Client: The target is PTS sugar transporter subunit IIA from Gammaproteobacteria: MDNQTTILRETLSPGRIRLNQDASSKKKALEICAAVLAEADDALDQDSILEALIAREKLGSTALEQGIALPHCRVGDCIKPLCALITLREGVDFEARDHQLSNILCALIVPEDSAEEHLDILAAIARLLSEPSNRQDILESASSSELYLKITDSEYYDHGD

The starting minibinder is: MSEEKTQLVTRILVILLEFFRDDGQIKNEEQLREIIYKLFYKLFGDNAPPDEEFERVFKELMQ

Predicted complex (target, then binder):
Amino acid sequence: MDNQTTILRETLSPGRIRLNQDASSKKKALEICAAVLAEADDALDQDSILEALIAREKLGSTALEQGIALPHCRVGDCIKPLCALITLREGVDFEARDHQLSNILCALIVPEDSAEEHLDILAAIARLLSEPSNRQDILESASSSELYLKITDSEYYDHGD
Amino acid sequence: MSEEKTQLVTRILVILLEFFRDDGQIKNEEQLREIIYKLFYKLFGDNAPPDEEFERVFKELMQ
């Protein structure tokens, strides 16, 4: 198992994959992200995470092309990187440069004193979301547990040629 | 990897690398280049990209 698959398996969980969620606004979408991330550890405060995610978004949109948004922030009570993968039944405007609505949210929180040690999770997120067939699998999935097992399996990322 | 995939990977990394920019984790251009190069190596292995993609990511961050 490669480092990227290992860190994704550790940073994500079946419970932090939430499919076909309903959000009427960017703020509501961020509230879902914060609530899901806060479930990882009783020490995490949902409102603190939400406040940090909103503050980061105000500095500039975390939206990418192809319907992806990457809400992220540093959190003081966070002791290791934590990721949530959320799909929205209907896309929300995250002010993407291609003007597409965002319907795949990959939210990431890290400890405030993070350094290079978290580069593997950034690479894992990029590897997951950059492939169109992976994004299609995420959007079409009906089971968080099955999706988790699929995307945390190193064979999923076979580059063949 | 197709050029479109490489560009999306680069965009994801550019956004997430800003994570470390203002908290004193990246102090100068050389340090930033090393961090981005390490990320490219992690993604592409010994096929780590030239040069054009790396410089584009770096220039975007420096803006």
């Amino acid at each position: 198992m490669d480092n990227q698959t290992t860190i994704l398996r550790e940073t994500l969980s079946p419970g932090r994959i939430r499919l076909n969620q309903d959000a009427s606004s960017k703020k509501k979408a961020l509230e879902i992200c914060a609530a899901v991330l806060a479930e990882a550890d009783d020490a995490l405060d949902q409102d603190s995470i939400l406040e940090a995610l909103i503050a980061r978004e105000k500095l500039g949109s975390t939206a990418l092309e192809q319907g992806i948004a990457l809400p992220h922030c540093r959190v003081g009570d966070c002791i290791k990187p934590l990721c949530a993968l959320i799909t929205l039944r209907e896309g929300v405007d995250f002010e993407a440069r291609d003007h597409q609505l965002s319907n795949i949210l990959c939210a990431l929180i890290v400890p405030e004193d993070s350094a290079e040690e978290h580069l593997d999770i950034l690479a894992a997120i990029a590897r997951l979301l950059s492939e169109p067939s992976n994004r299609q699998d995420i959007l079409e999935s009906a089971s968080s547990s099955e999706l988790y097992l699929k995307i945390t399996d190193s064979e999923y990322y076979d580059h063949g040629d | 990897m197709s050029e479109e995939k490489t560009q999306l990977v680069t965009r994801i990394l550019v956004i997430l690398l800003e994570f470390f920019r203002d908290d004193g984790q990246i102090k100068n251009e050389e340090q930033l280049r090393e961090i981005i190069y390490k990320l490219f190596y992690k993604l592409f292995g010994d096929n780590a990209p030239p040069d054009e993609e790396f410089e584009r990511v770096f220039k975007e961050l420096m803006q």

Consultant: Every structure and binding outcome discussed here is computed rather than measured.

Client: What happens with Ile12Pro and Phe20Thr in the binder?

Consultant: The variant comes out far behind in the prediction, with no reliable placement on the target. Ile12 originally rests against target Leu64, Leu70 and Ala126, and Phe20 against target Ser114. Proline probably disrupts the binder's first helix, while threonine removes an aromatic ring from it.

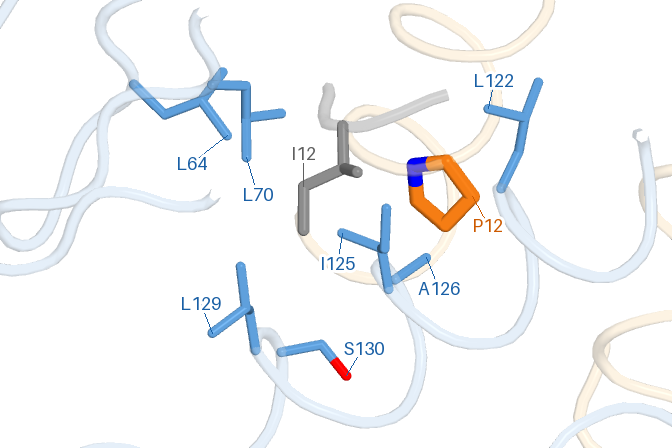
Ile12Pro overlaid on the earlier pose near target Leu64, Leu70 and Ala126, with the old side chain gray, the new orange and target residues blue. In every panel, a dashed line is a polar contact in that particular model; a bond that most other predictions lack is treated as absent in the text.

Client: What about Lys5Glu with Arg11Gln?

Consultant: Together they are predicted to be neutral, so the start remains the running best. Both first-helix positions give up salt bridges. Glu5 lies against target Glu131 and Pro132 despite the like charge, and Gln11 hydrogen-bonds to target Glu65, the arginine's former partner. These bridges appear replaceable.

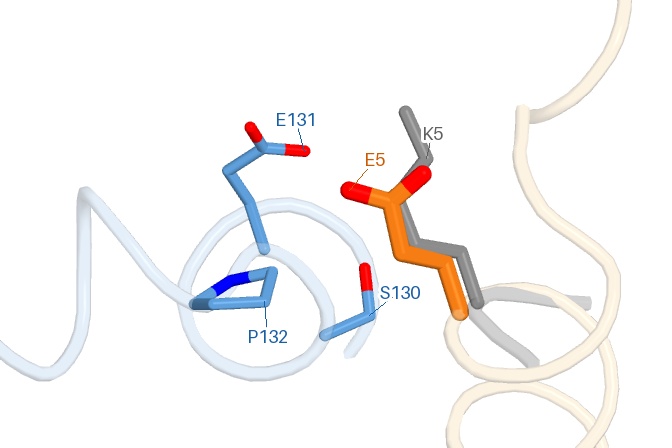
Lys5Glu beside target Ser130, Glu131 and Pro132.

Client: And Leu8Gly with Arg11Glu?

Consultant: The predicted effect is negative. Leu8 fits against target Leu64, Ile68 and Ser130, whereas glycine only grazes that serine. Glu11 puts a like charge beside target Glu65 in place of a salt bridge. Lost packing, a more flexible helix and repulsion could all contribute.

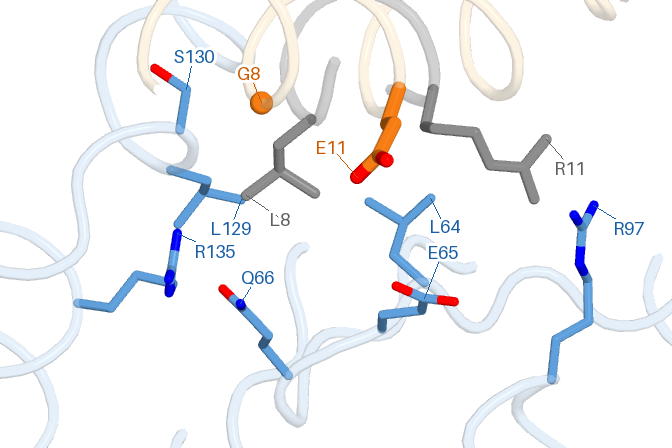
Leu8Gly and Arg11Glu with target Leu64, Glu65 and Ser130.

Client: How do Phe20Tyr and Leu43Glu fare?

Consultant: They are expected to hurt. Tyr20 trades target Ser114 for Ala115, His118 and Leu119. On the binder's second helix, Leu43 covers target Ala123, Ala126 and Arg127, but glutamate retains only Ala123. A charged group may be a poor match for those alanines.

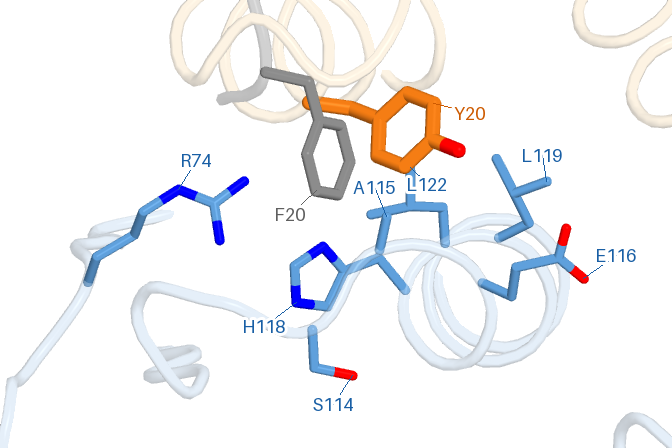
Phe20Tyr among target Ser114, Ala115, His118 and Leu119.

Client: What do Ile12Leu and Glu60His do?

Consultant: This variant is predicted to bind more weakly. Leu12 keeps the isoleucine's partners and adds target Ile125, but binder Leu16 loses target His72 and Ile125. The changed branching may disturb that neighbor. Position 60, on the third helix, has no lasting target contact either way.

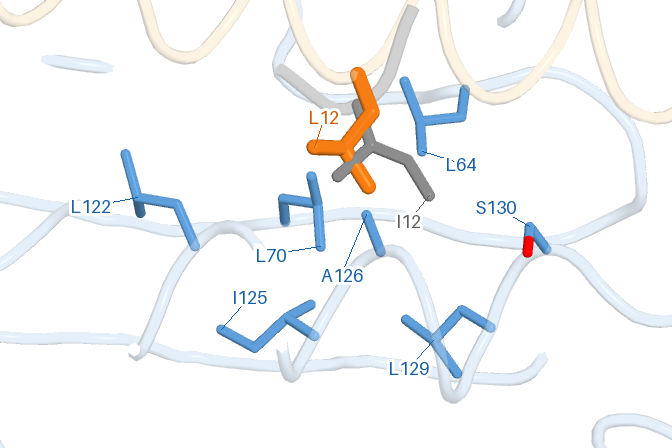
Ile12Leu near target Leu64, Leu70, Ile125 and Ala126.

Client: Suppose the edits are Arg11Lys and Leu13Arg.

Consultant: That is predicted to be strongly deleterious, and the bound arrangement becomes uncertain. Lysine keeps the positive charge that paired with target Glu65. Arg13, however, puts a charge where leucine met target Leu122 and Ala126, plausibly the harsher change, though the two are not separated.

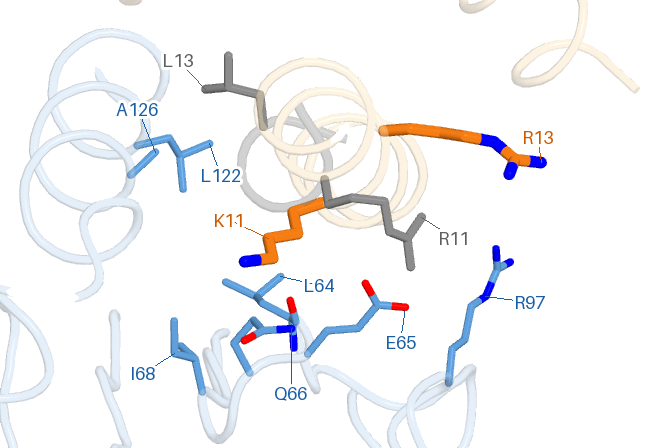
Arg11Lys and Leu13Arg with target Glu65, Leu122 and Ala126.

Client: How about Lys5Tyr and Asp23Trp?

Consultant: The prediction comes out about level, and neither edit is kept. Tyr5 touches target Ser130 and Glu131 without the salt bridge. Asp23 only brushes target Arg74, while tryptophan spreads over Arg74, Val110, Ser114, Ala115 and His118. A broader contact surface does not guarantee a predicted gain.

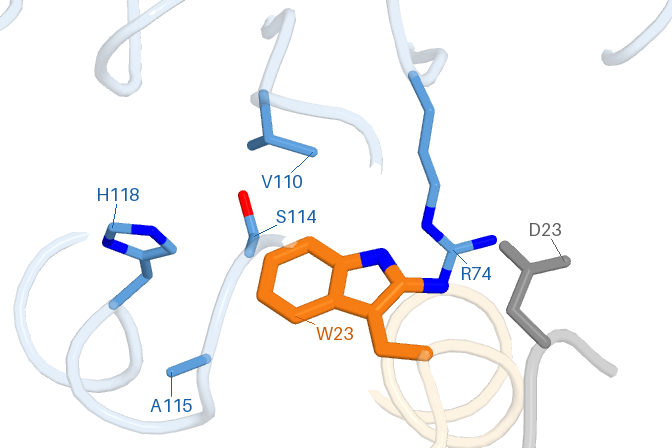
Asp23Trp beside target Arg74, Val110, Ser114 and His118.

Client: What follows from Leu8Asp with Ile35Glu?

Consultant: The predicted effect is strongly negative, with no dependable model of the complex. Acids replace Leu8, which meets target Leu64 and Ile68, and second-helix Ile35, which meets target Glu116 and Leu119. Burying charges against nonpolar side chains, or beside another acid, is probably costly.

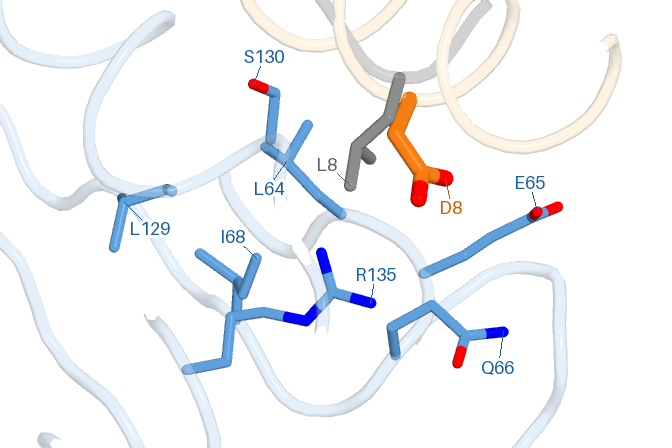
Leu8Asp near target Leu64, Ile68 and Ser130.

Client: And Lys5His with Leu16Ile?

Consultant: It comes out behind in the prediction. His5 exchanges the bridge to target Glu131 for a hydrogen bond to Ser130. On the first helix, Leu16 reaches target Leu70, His72, Leu122 and Ile125, but isoleucine reaches only the leucines. Branching nearer the backbone may leave this pocket underfilled.

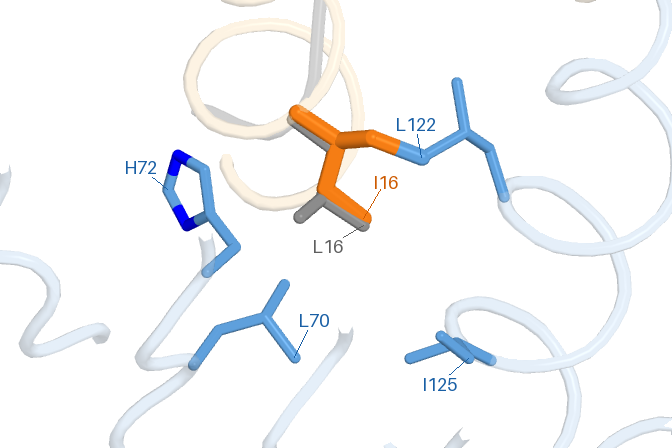
Leu16Ile among target Leu70, His72, Leu122 and Ile125.

Client: What is the effect of Gln25Ala and Lys42Ala?

Consultant: They are predicted to be neutral and are not carried forward. Loop position 25 skims target Ser114 either way. Ala42 loses the packing and salt bridge with target Asp120 but keeps a backbone hydrogen bond to target Gln4. This bridge also seems dispensable.

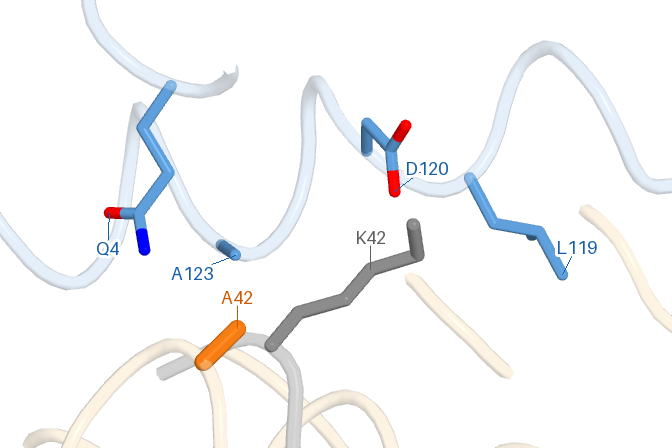
Lys42Ala with target Gln4 and Asp120.

Client: What about Ile12Tyr and Phe19Trp?

Consultant: The pair is expected to hurt, and its position on the target is unresolved. Ile12 sits against target Leu64 and Leu70. Phe19 lies on the target's strands at His72, Cys73, Arg74, Leu108 and Val110. One or both sites may lack room for a bulkier side chain.

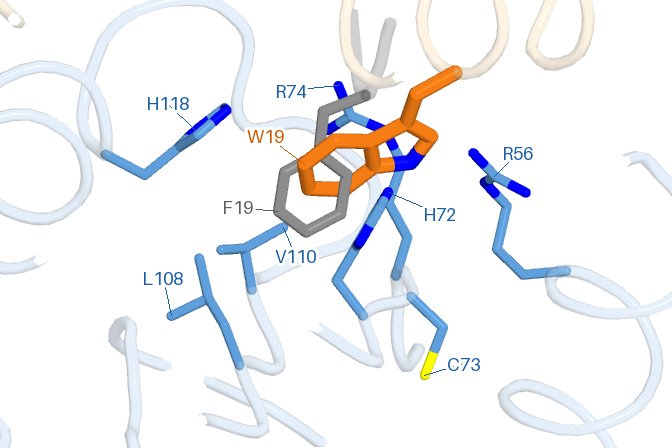
Phe19Trp near target His72, Cys73, Arg74, Leu108 and Val110.

Client: How does Val9His with Ile15Ser compare?

Consultant: Weaker binding is predicted. His9 adds contact with target Ala126 and a hydrogen bond to target Ser130, which valine already touched. Ser15 scarcely reaches target Leu64, where isoleucine rested. The new polar contact may not repay the lost nonpolar cover.

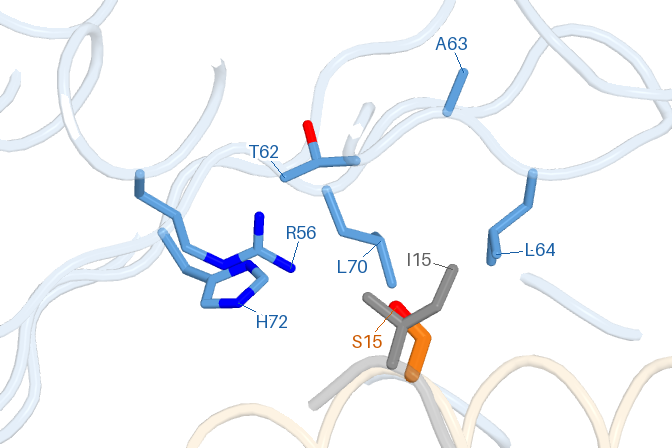
Ile15Ser beside target Leu64, Leu70 and His72.

Client: And Lys5Glu with Leu16Phe?

Consultant: This variant comes out far ahead in the prediction, and both edits enter the running best. Phe16 keeps target Leu70, His72, Leu122 and Ile125 and also reaches Leu108. Glu5 again loses the bridge to target Glu131 and touches Pro132, while binder Phe19 gains target Arg56 and loses Val110. Fuller packing by the ring is a plausible explanation, since Lys5Glu appeared in a neutral pair, but neither edit is tested alone.

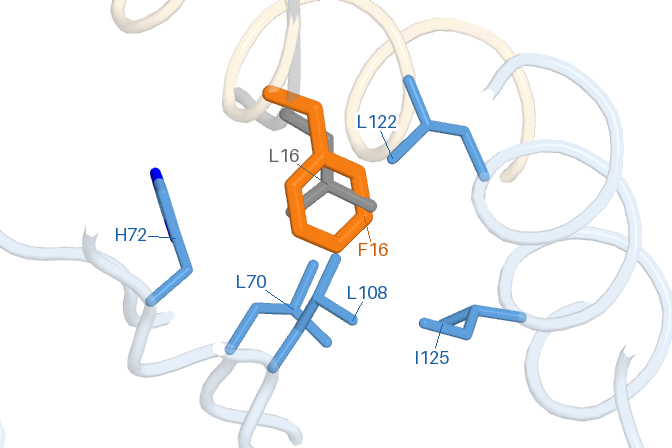
Leu16Phe among target Leu70, His72, Leu108, Leu122 and Ile125.

Client: From that design, what do Ile15Phe and Phe16Leu do?

Consultant: They are predicted to weaken binding greatly. Phe15 keeps target Thr62 and Leu64 and adds His72, but the restored Leu16 loses target His72 and Leu108. A ring at the adjacent position apparently cannot stand in for one inside the pocket.

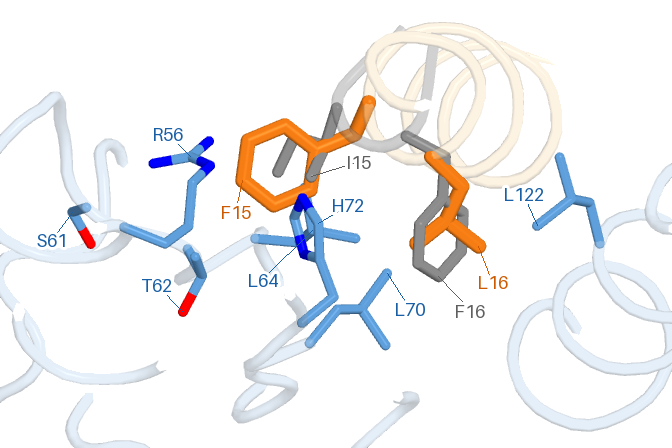
Ile15Phe and Phe16Leu with target Thr62, Leu64, Leu70 and His72.

Client: What about Glu4Asp and Gln31Ala?

Consultant: The predicted effect is negative. Glu4 makes only glancing contact with target Gln66, as does Gln31 with target Glu117, and neither replacement holds a steady contact. Such faint contacts do not explain the result.

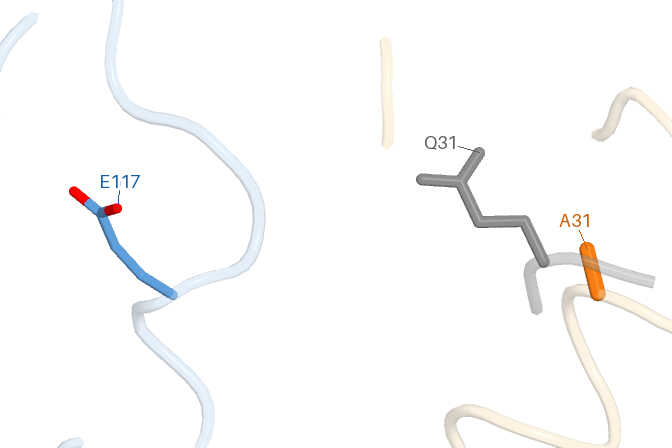
Gln31Ala near target Glu117.

Client: How do Val9Tyr and Arg11Asn fare?

Consultant: They come out behind in the prediction. Tyr9 keeps target Ala126 and adds Arg127, while Asn11 replaces the packing and salt bridge with target Glu65 by a hydrogen bond. The binder's second helix also loses contacts with target Leu119 and Ala123, so the pair may shift how it sits.

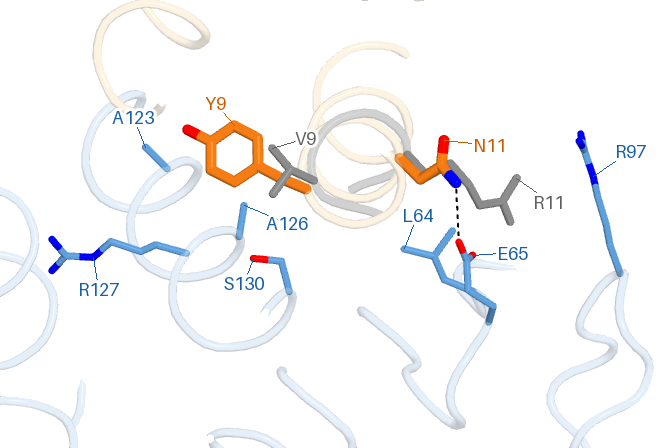
Val9Tyr and Arg11Asn with target Glu65, Ala126 and Arg127.

Client: And Ile12Leu combined with Phe20Tyr?

Consultant: That is expected to hurt considerably. Leu12 again gains target Ile125 while binder residue 16 loses it, suggesting competition for space. In the running best, Phe20 lies against target Arg74, Val110 and Leu122, whereas Tyr20 only brushes target Arg74, Ala115 and His118. Its hydroxyl may fit poorly there.

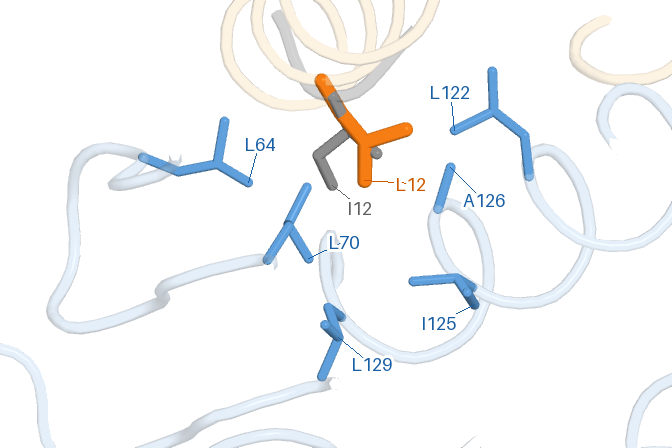
Ile12Leu beside target Leu64, Leu70, Ile125 and Ala126.

Client: What happens with Gln25Leu and Lys38Arg?

Consultant: The variant is predicted to bind more tightly, and both edits are kept. In the loop, Leu25 retains the glutamine's contact with target Arg74 and adds Ser114 and Leu119. On the second helix, residue 38 moves from target Leu119 to a salt bridge with Asp120. The edits may complement each other, giving the target's leucine a nonpolar partner and its aspartate a positive one, but their shares are unknown.

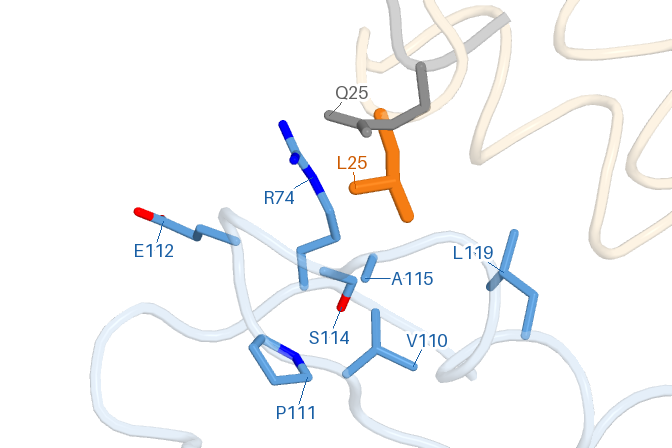
Gln25Leu near target Arg74, Ser114 and Leu119.

Client: Which design is best overall?

Consultant: The one carrying Lys5Glu, Leu16Phe, Gln25Leu and Lys38Arg comes out far ahead of the start in the prediction, with a confidently modelled interface. Its sequence is: MSEEETQLVTRILVIFLEFFRDDGLIKNEEQLREIIYRLFYKLFGDNAPPDEEFERVFKELMQ

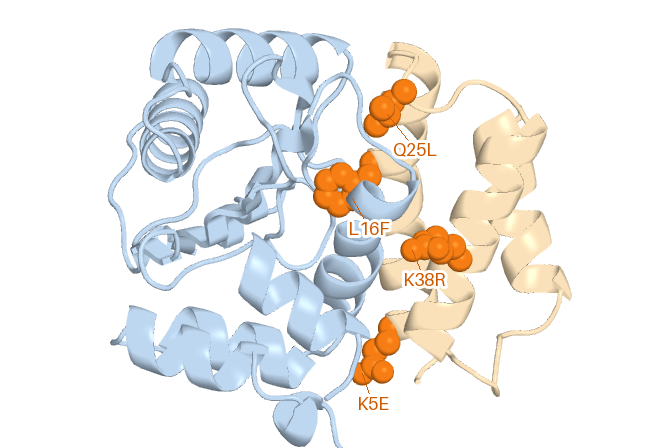
The whole final complex, with the target pale blue, the binder pale orange and side chains that differ from the start as orange spheres.

Client: What does this target want from a binder?

Consultant: The predictions favor a closely fitted nonpolar face on the first helix. At its center, Phe16 fills the pocket formed by target Leu70, His72, Leu108, Leu122 and Ile125. Aliphatic Leu8, Ile12 and Ile15 cover the patch around target Leu64 and Ile68, Leu13 meets target Leu122, and Phe19 and Phe20 lie along the target's strands near His72 and Arg74.

Beyond that helix, they favor nonpolar Leu25 and Ile35 against target Leu119, Leu43 over target Ala123 and Ala126, and a positive Arg38 beside target Asp120. The salt bridges from binder positions 5, 11 and 42 look more negotiable.

The predictions disfavor variants with charges at binder positions 8, 13, 35 or 43, proline or glycine in the first helix, or serine at 15. Shape seems to matter too, since variants with leucine or tyrosine at 12, isoleucine at 16, tryptophan at 19 or tyrosine at 20 all fall behind. Because the edits come in pairs, each single-position preference remains an inference.